# Changes to an antibody Fv modelled against a Streptomyces SH3 domain-containing protein

The target was an SH3 domain-containing protein from Streptomyces.

Target sequence: MFSDGLRLRGGPGAHEPVWGQLYESDTLTVTECQGNWAHVRLEGRSAGGLRDGTVGWSASRYVLPAPVPEISRALPPGC

Starting Fv, numbered sequentially along each chain: VH: QVQLQQPGTDLVKPGASVKLSCKASGYTFTSYWTHWVKQRPGQGLEWIGNINPEIGRINQNEKFKNKATLTVDKSSSTAYMHLSSLTSEDSAVYYCAIERYSEEYWGQGTTLTVSS VL: DIVMTQSQKFMSTSVGDRVSVTCKASQNIGSNLAWYQQKPGQSPKALIYSASSRASGVPDRFTGSGSGTDFTLTISDVQSEDLTEYFCEQAPMLPFTFGGGTKLEIK

In silico complex, binder last:
């Protein structure tokens, strides 16, 4: 789990501009993946002061759960 | 019912300071960032910054870092913005606001007039 | 800072018409764009968030579109109460910034 802020970027790549930071306490919905990058949406209050509903890209290893069996859940496209 | 109460007007002299208030009711004050926005005629809207009332964390527009200081009083559910070294450029309507995904609540604004 | 440009400060229209207000970001903001309505003497009211999602209680005649840098607020079947001012706002990058506004006036 990340503790010092995960970069939220404008695109799926390390070269893409950083828009802000996400924190462990943030609630995120992953909406799709492209390679090692996940498109996420902030749900509710951001610990970093970003607007509710802000979307962008983050490294998927930090926002996807470890693989475990779950009841009847579909993964987002590309994840 | 969510409400953000701001005084309607404030008149101050150049060089003075003022502390603008935003009293929250109808929601858990510490659960939402409070935003401050400045509006001058012809200049549109300017985001000043926000403050997390729970922990006191602040994000602030660099343009206002030497002008505005954001604080909260948790016990009265009130956000404050202190404006220093006032000039005519500071004459504006100042709003406080909170927001959620599909719901935004704004105060009615305080009209600040800086005049000799 | 990301500059938000509303190239038309004033637009003339008539009740019953369809009008489009445009907003351009100085760099890619994805879909992180909001539209606000402001009537004289009132605080701003959120109309659209995330480029195209209507805020609660906003009539269907308000639609938002666009992504990246070019965004549009479209008002179909314009009502007399819609003849007021509209602002866009970008949200992904601090400081948040607003467009200069577009005022709709009676033709």
């Amino acid at each position: 789990m990340f503790s010092d802020g995960l970069r939220l970027r404008g695109g799926p790549g390390a070269h893409e501009p950083v828009w802000g930071q996400l924190y462990e306490s943030d609630t995120l919905t992953v909406t799709e993946c492209q390679g090692n990058w996940a498109h996420v949406r902030l749900e509710g209050r951001s610990a970093g002061g970003l607007r509710d509903g802000t979307v962008g890209w983050s490294a998927s290893r930090y926002v996807l759960p470890a693989p475990v069996p779950e009841i009847s859940r579909a993964l987002p496209p590309g994840c | 019912q969510v409400q953000l109460q701001q005084p309607g007007t404030d008149l101050v002299k150049p060089g003075a300071s003022v502390k603008l208030s935003c009293k929250a009711s109808g929601y858990t004050f510490t659960s939402y960032w409070t935003h401050w926005v400045k509006q001058r005629p012809g200049q549109g809207l300017e985001w000043i910054g926000n403050i997390n009332p729970e922990i006191g964390r602040i994000n602030q527009n660099e343009k206002f870092k030497n002008k505005a200081t954001l604080t909260v009083d948790k016990s009265s559910s009130t956000a404050y913005m202190h404006l220093s070294s006032l000039t005519s450029e500071d004459s504006a309507v100042y709003y406080c606001a909170i927001e959620r995904y599909s719901e935004e609540y704004w105060g009615q604004g305080t009209t600040l007039t800086v005049s000799s | 800072d990301i500059v938000m440009t509303q190239s038309q400060k004033f637009m003339s229209t008539s009740v019953g018409d369809r009008v489009s207000v445009t907003c351009k970001a100085s760099q890619n903001i994805g879909s992180n764009l909001a539209w606000y309505q402001q009537k004289p003497g009132q605080s701003p009211k959120a109309l659209i968030y995330s480029a195209s999602s209507r805020a609660s209680g906003v009539p269907d005649r308000f639609t938002g579109s666009g992504s990246g840098t070019d965004f549009t607020l479209t008002i179909s079947d314009v009502q007399s109460e819609d003849l007021t001012e509209y602002f866009c706002e970008q949200a992904p990058m601090l400081p948040f910034t607003f467009g200069g506004g577009t005022k709709l006036e009676i033709k």

All structures and outcomes described here were predicted by computation, and none was measured in an experiment.

## 1. Heavy R57L/light F96P

The first mutant combined heavy R57L in CDR-H2 with light F96P in CDR-L3. In the starting design, which served as the baseline, heavy R57 grazed target Y23, A47 and G48, and light F96 lay against target R51.

The mutant ranked far worse, and the complex could not be modelled reliably. Proline may have removed an aromatic surface suited to the target arginine or distorted the loop, but its effect could not be separated from that of the leucine.

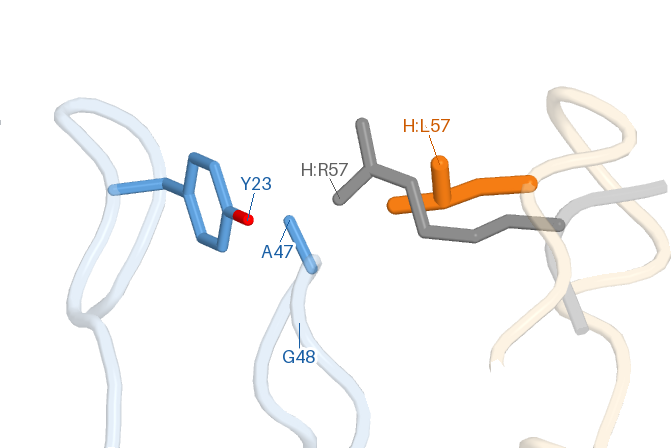
Heavy R57L with target Y23, A47 and G48; in the close-ups, old side chains are gray, new ones orange and target residues blue. Dashes in these pictures mark polar contacts in a single prediction; the description keeps to bonds found in a majority of the models.

## 2. Light N32S

Light N32S shortened a CDR-L1 side chain that rested on target T54 and hydrogen-bonded to the backbone of V55, both strand residues.

Predicted affinity fell sharply, and no dependable binding mode emerged. Serine can also form hydrogen bonds, but it probably lacked the reach and geometry of the asparagine amide.

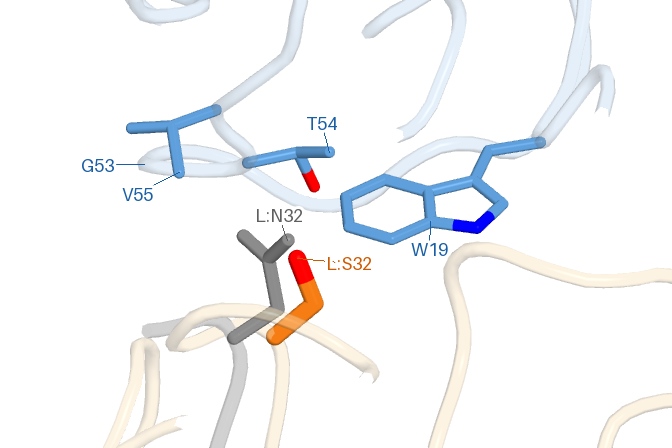
Light N32S with target W19, G53, T54 and V55.

## 3. Heavy N52D/S102K

Heavy N52D placed a negative charge in CDR-H2, and heavy S102K a positive one in CDR-H3. Heavy N52 had only brushed target R45, while heavy S102 had no consistent contact with the target.

This mutant ranked better and became the baseline. Heavy D52 formed a salt bridge with target R45, which lost its bridge to heavy E54. Heavy K102 settled against target D52 and formed a salt bridge with it. Complementing the charges of this target loop probably accounted for the gain, although neither change was tested alone.

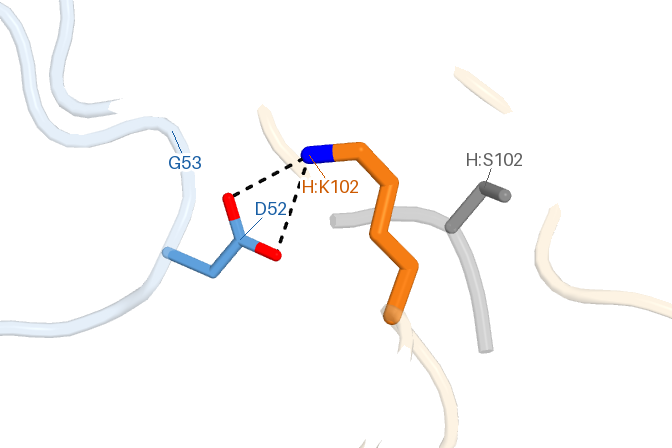
Heavy S102K with target D52 and G53.

## 4. Heavy E104D

Heavy E104D shortened an acidic CDR-H3 side chain that made marginal contact with target R51.

The mutant ranked worse and was not retained. The aspartate had no stable contact with the target, and heavy E99 gained a salt bridge to target R51. The longer glutamate may have been better placed near the arginine, but so faint a contact did not fully explain the decline.

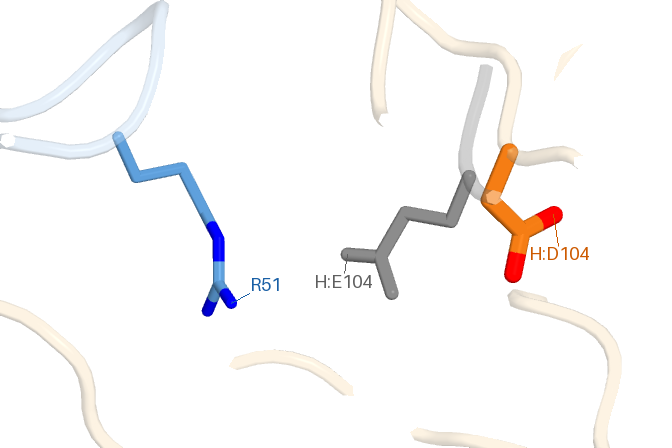
Heavy E104D with target R51.

## 5. Light G30A

Light G30A added a methyl group to CDR-L1, where the glycine had only skimmed target W19.

Predicted affinity rose, and the change was carried forward alongside heavy N52D/S102K. The alanine lightly touched both target W19 and V55. A small nonpolar group suits such hydrophobic neighbors, and replacing glycine may also have steadied the loop, though the contacts alone offered little explanation.

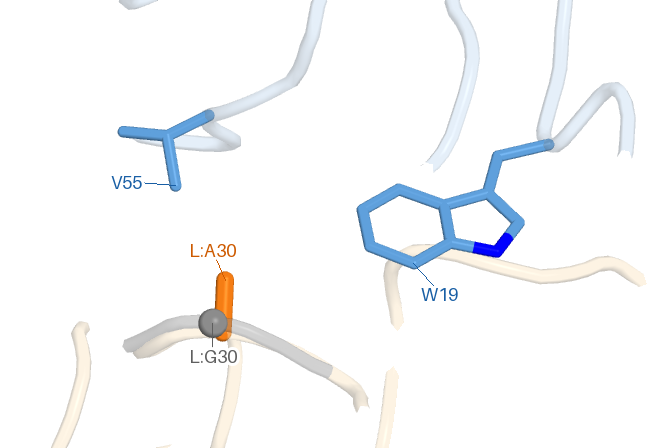
Light G30A with target W19 and V55.

## 6. Heavy R57I/E99Y

This mutant paired heavy R57I with heavy E99Y. In the current baseline, heavy R57 lay against target F2 and Y23 and hydrogen-bonded to the backbone of A47. Heavy E99, in CDR-H3, pressed against target D52 and hydrogen-bonded to its backbone, at the cost of bringing like charges together.

The pair ranked far worse. The isoleucine made no lasting contact, and heavy W33 no longer rested on target A47. The tyrosine lay against target R51. Heavy Y101 gained packing and a backbone hydrogen bond with target D52, while heavy K102 lost both its packing and its salt bridge there. Losses in both heavy-chain loops could have contributed.

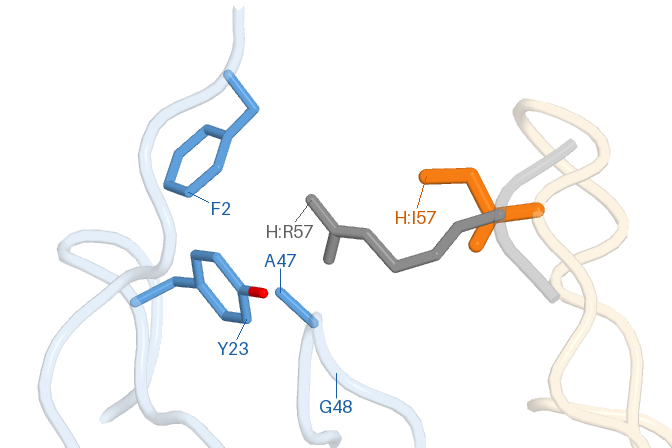
Heavy R57I with target F2, Y23, A47 and G48.

## 7. Heavy E99Y

Heavy E99Y was next made alone, replacing the glutamate that was hydrogen-bonded to the backbone of target D52 and close to its negative charge.

Predicted affinity fell, though less than in mutant 6. The tyrosine again lay against target R51, and heavy Y101 contacted target D52 while heavy K102 lost its hold on that residue. Relief of the charge repulsion apparently did not repay the lost polar contacts. The steeper fall in mutant 6 suggested that heavy R57I carried a cost of its own.

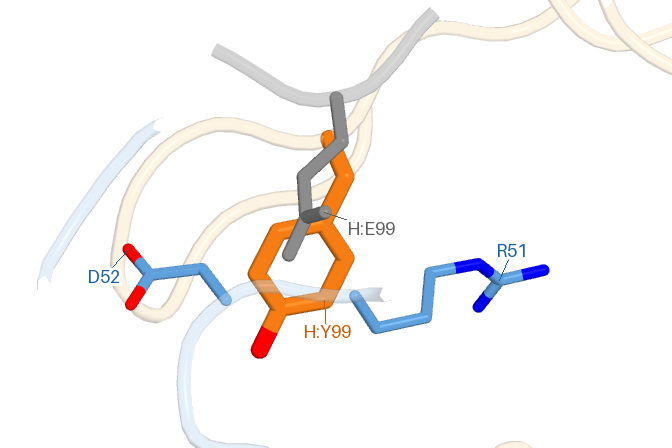
Heavy E99Y with target R51 and D52.

## 8. Light S31T

Light S31T added a methyl group to a CDR-L1 residue in glancing contact with target V55.

The ranking was essentially unchanged, and the baseline was kept. Threonine touched target V55 just as lightly, consistent with a peripheral position that accepted either small hydroxyl side chain.

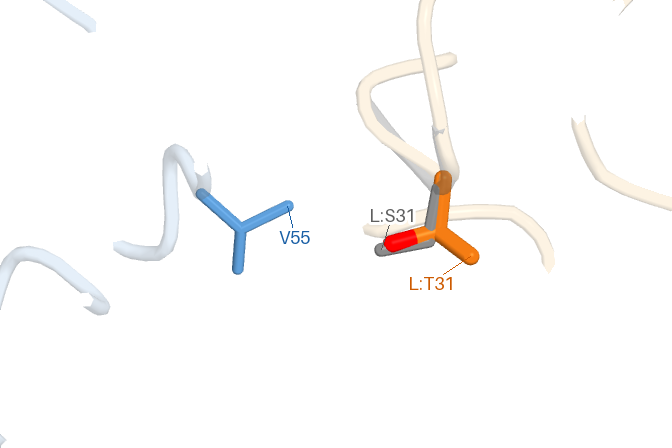
Light S31T with target V55.

## 9. Heavy N59W

Heavy N59W put a large aromatic residue in CDR-H2, in place of an asparagine hydrogen-bonded to the backbone of target G48.

The mutant ranked far worse, and its placement on the target was uncertain. The glycine-rich target loop offers exposed backbone, which probably favored a compact amide over a bulky ring.

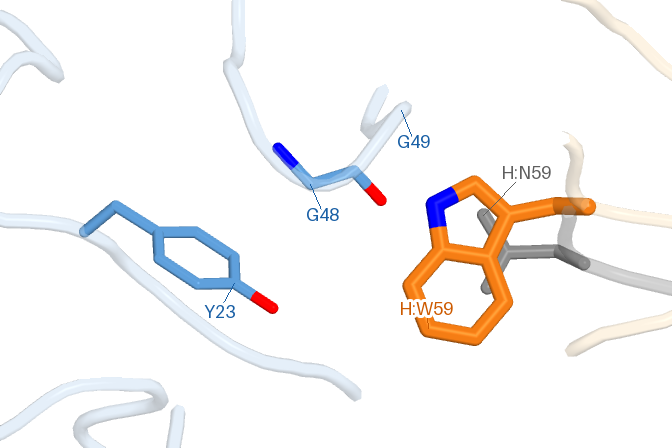
Heavy N59W with target Y23, G48 and G49.

## 10. Heavy E99Y/light A91Y

Heavy E99Y was combined with light A91Y in CDR-L3. The glutamate had engaged target D52, and the alanine had sat against target R51.

This combination ranked about level with the baseline and was not adopted. Both tyrosines lay against target R51, and light Y91 also reached target T54. Light Y36 gained a hydrogen bond to target R51 and heavy Y101 a backbone hydrogen bond to target D52, while heavy K102 again lost its contacts with that aspartate. Comparison with mutant 7 suggested that light A91Y offset the cost of heavy E99Y, perhaps by enclosing the target arginine more fully. It was not tested alone.

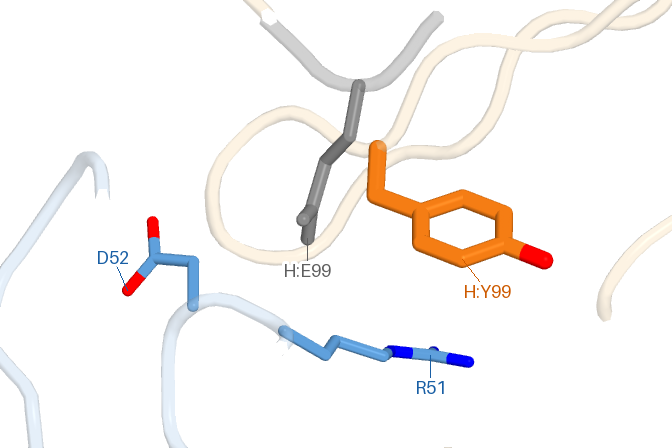
Heavy E99Y with target R51 and D52.

## 11. Heavy W33P/light N32S

Heavy W33P in CDR-H1 was paired with light N32S. The tryptophan covered target A47, G48 and G49 and hydrogen-bonded to the backbone of S46, while the asparagine engaged target T54 and V55.

Predicted affinity dropped steeply, with no credible model of the complex. Proline supplies neither the broad face nor the hydrogen-bond donor of tryptophan. However, light N32S alone had produced a similar result, so the cost of the proline remained unknown.

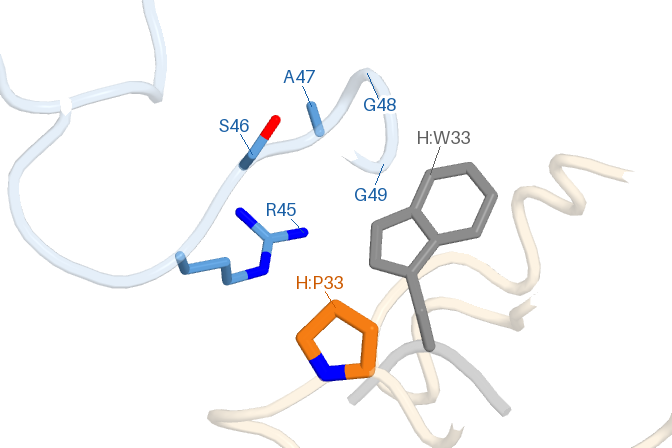
Heavy W33P with target R45, S46, A47, G48 and G49.

## 12. Heavy N50R/R57K

Heavy N50R and heavy R57K both altered CDR-H2. The asparagine hydrogen-bonded to the backbone of target G49, and the arginine contacted target F2, Y23 and A47.

The mutant ranked far worse. Heavy R50 kept the bond to target G49 and also pressed against it, but heavy K57 had no persistent contact. Heavy W33 lost its bond to target S46 and its packing on A47, and heavy D52 lost its salt bridge to target R45. New contacts of heavy Y32 with target R45, and of heavy E99 with target R51, including a salt bridge, did not compensate. The larger residue at heavy 50 may have displaced the target loop, and lysine lacks the flat guanidinium group that suits aromatic neighbors. Either change could have been responsible.

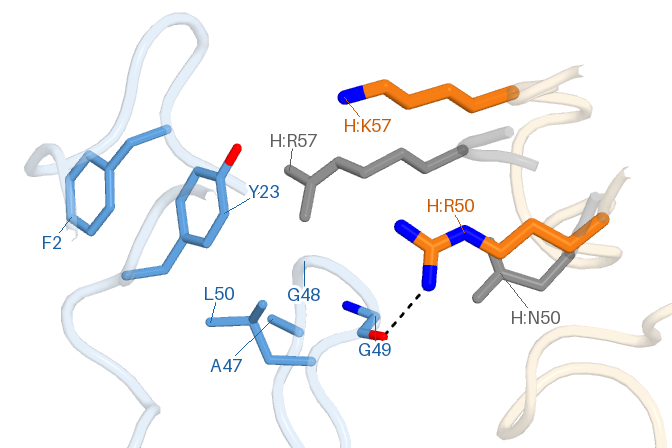
Heavy N50R/R57K with target F2, Y23, A47, G48, G49 and L50.

## 13. Heavy N59H/E104Y

Heavy N59H replaced the asparagine bonded to the backbone of target G48, and heavy E104Y replaced the glutamate at the fringe of target R51.

Predicted affinity fell. The histidine touched target G48 without a hydrogen bond. Heavy Y104 and E99 both lay against target R51, and light Y36 hydrogen-bonded to it. The added contacts may have been outweighed by the lost backbone bond, the removal of a negative charge near the arginine, or both.

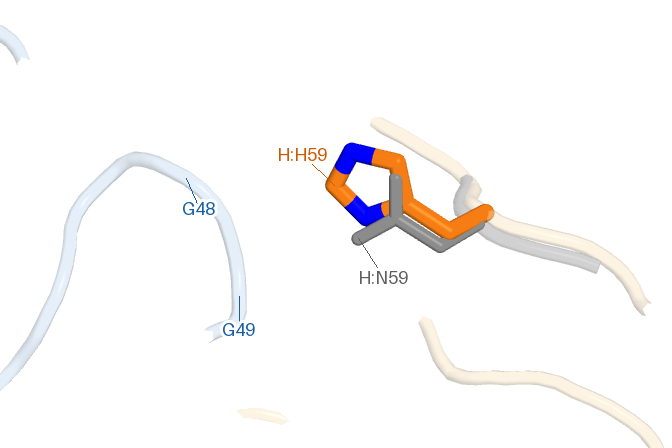
Heavy N59H with target G48 and G49.

## 14. Light N32V

Light N32V put a branched, nonpolar side chain in place of the amide that contacted target T54 and the backbone of V55.

The mutant ranked far below the baseline. Valine still rested on target T54 but could not make the hydrogen bond to V55. Light L94 gained a main-chain hydrogen bond with target W19, and heavy E99 lost its packing on target D52. Together with the serine result, this suggested that the position needed a precisely placed polar group.

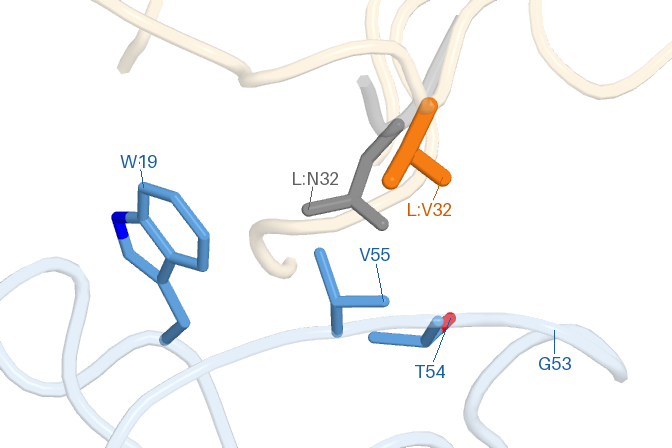
Light N32V with target W19, G53, T54 and V55.

## 15. Light N28Y/I29V

Light N28Y and light I29V changed adjacent CDR-L1 residues. Both original side chains grazed target W19, and the asparagine also brushed target G10.

Predicted affinity was little changed, so neither change was kept. The tyrosine lay against target W19, while the valine remained in faint contact with it. The added aromatic contact may have been too peripheral to matter, or the two changes may have cancelled each other.

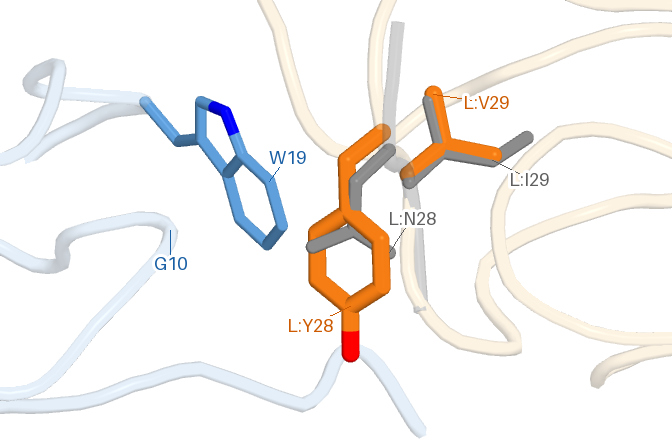
Light N28Y/I29V with target G10 and W19.

## 16. Heavy E99D/light N32H

Heavy E99D shortened the glutamate bonded to the backbone of target D52. Light N32H replaced the asparagine bonded to the backbone of target V55 with a ring.

This mutant ranked far worse and gave no trustworthy bound structure. Both backbone hydrogen bonds may have been disrupted. The result agreed with the earlier sensitivity of light N32, but did not isolate either change.

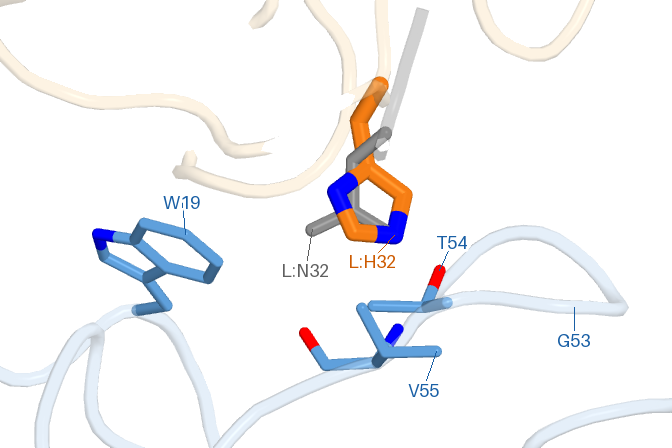
Light N32H with target W19, G53, T54 and V55.

## Final design and features favored by the target

The best design carried heavy N52D/S102K and light G30A. It ranked far better than the starting Fv, and its interface was predicted with confidence.

Final sequence: VH: QVQLQQPGTDLVKPGASVKLSCKASGYTFTSYWTHWVKQRPGQGLEWIGNIDPEIGRINQNEKFKNKATLTVDKSSSTAYMHLSSLTSEDSAVYYCAIERYKEEYWGQGTTLTVSS VL: DIVMTQSQKFMSTSVGDRVSVTCKASQNIASNLAWYQQKPGQSPKALIYSASSRASGVPDRFTGSGSGTDFTLTISDVQSEDLTEYFCEQAPMLPFTFGGGTKLEIK

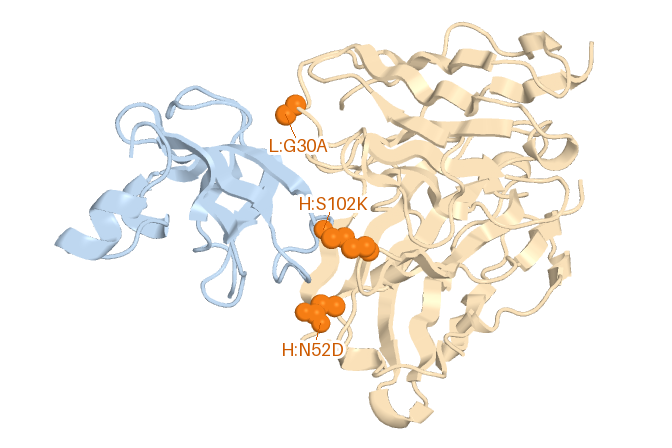
The final complex, with the target in pale blue, the binder in pale orange and side chains that differ from the start as orange spheres.

The predictions favored a binder that hydrogen-bonded to the exposed backbone of the target segment from R45 to V55. The clearest preference was for asparagine at light 32, facing target V55. Compact amides at heavy 50 and 59 suited target G49 and G48, and the broad ring of heavy W33 covered the same loop. Arginine at heavy 57 linked the backbone of target A47 to the aromatic F2 and Y23. Support for heavy 33, 50 and 57 came only from the modelled contacts and from combined changes.

The charged target residues were best served by an aspartate at heavy 52 facing R45 and a lysine at heavy 102 facing D52, favored as a pair. Target R51 was held by the acidic light E89 and flanked by light A91 and F96. Glutamate remained the preferred residue at heavy 104, and also at heavy 99 despite the nearby like charge. Target W19 lay against light P92 and M93, with alanine favored over glycine at nearby light 30.

The predictions argued against replacing light N32, placing rings at heavy 59, or giving up backbone hydrogen bonds in exchange for packing. The changes tried at light 28, 29 and 31 were tolerated but brought no predicted gain.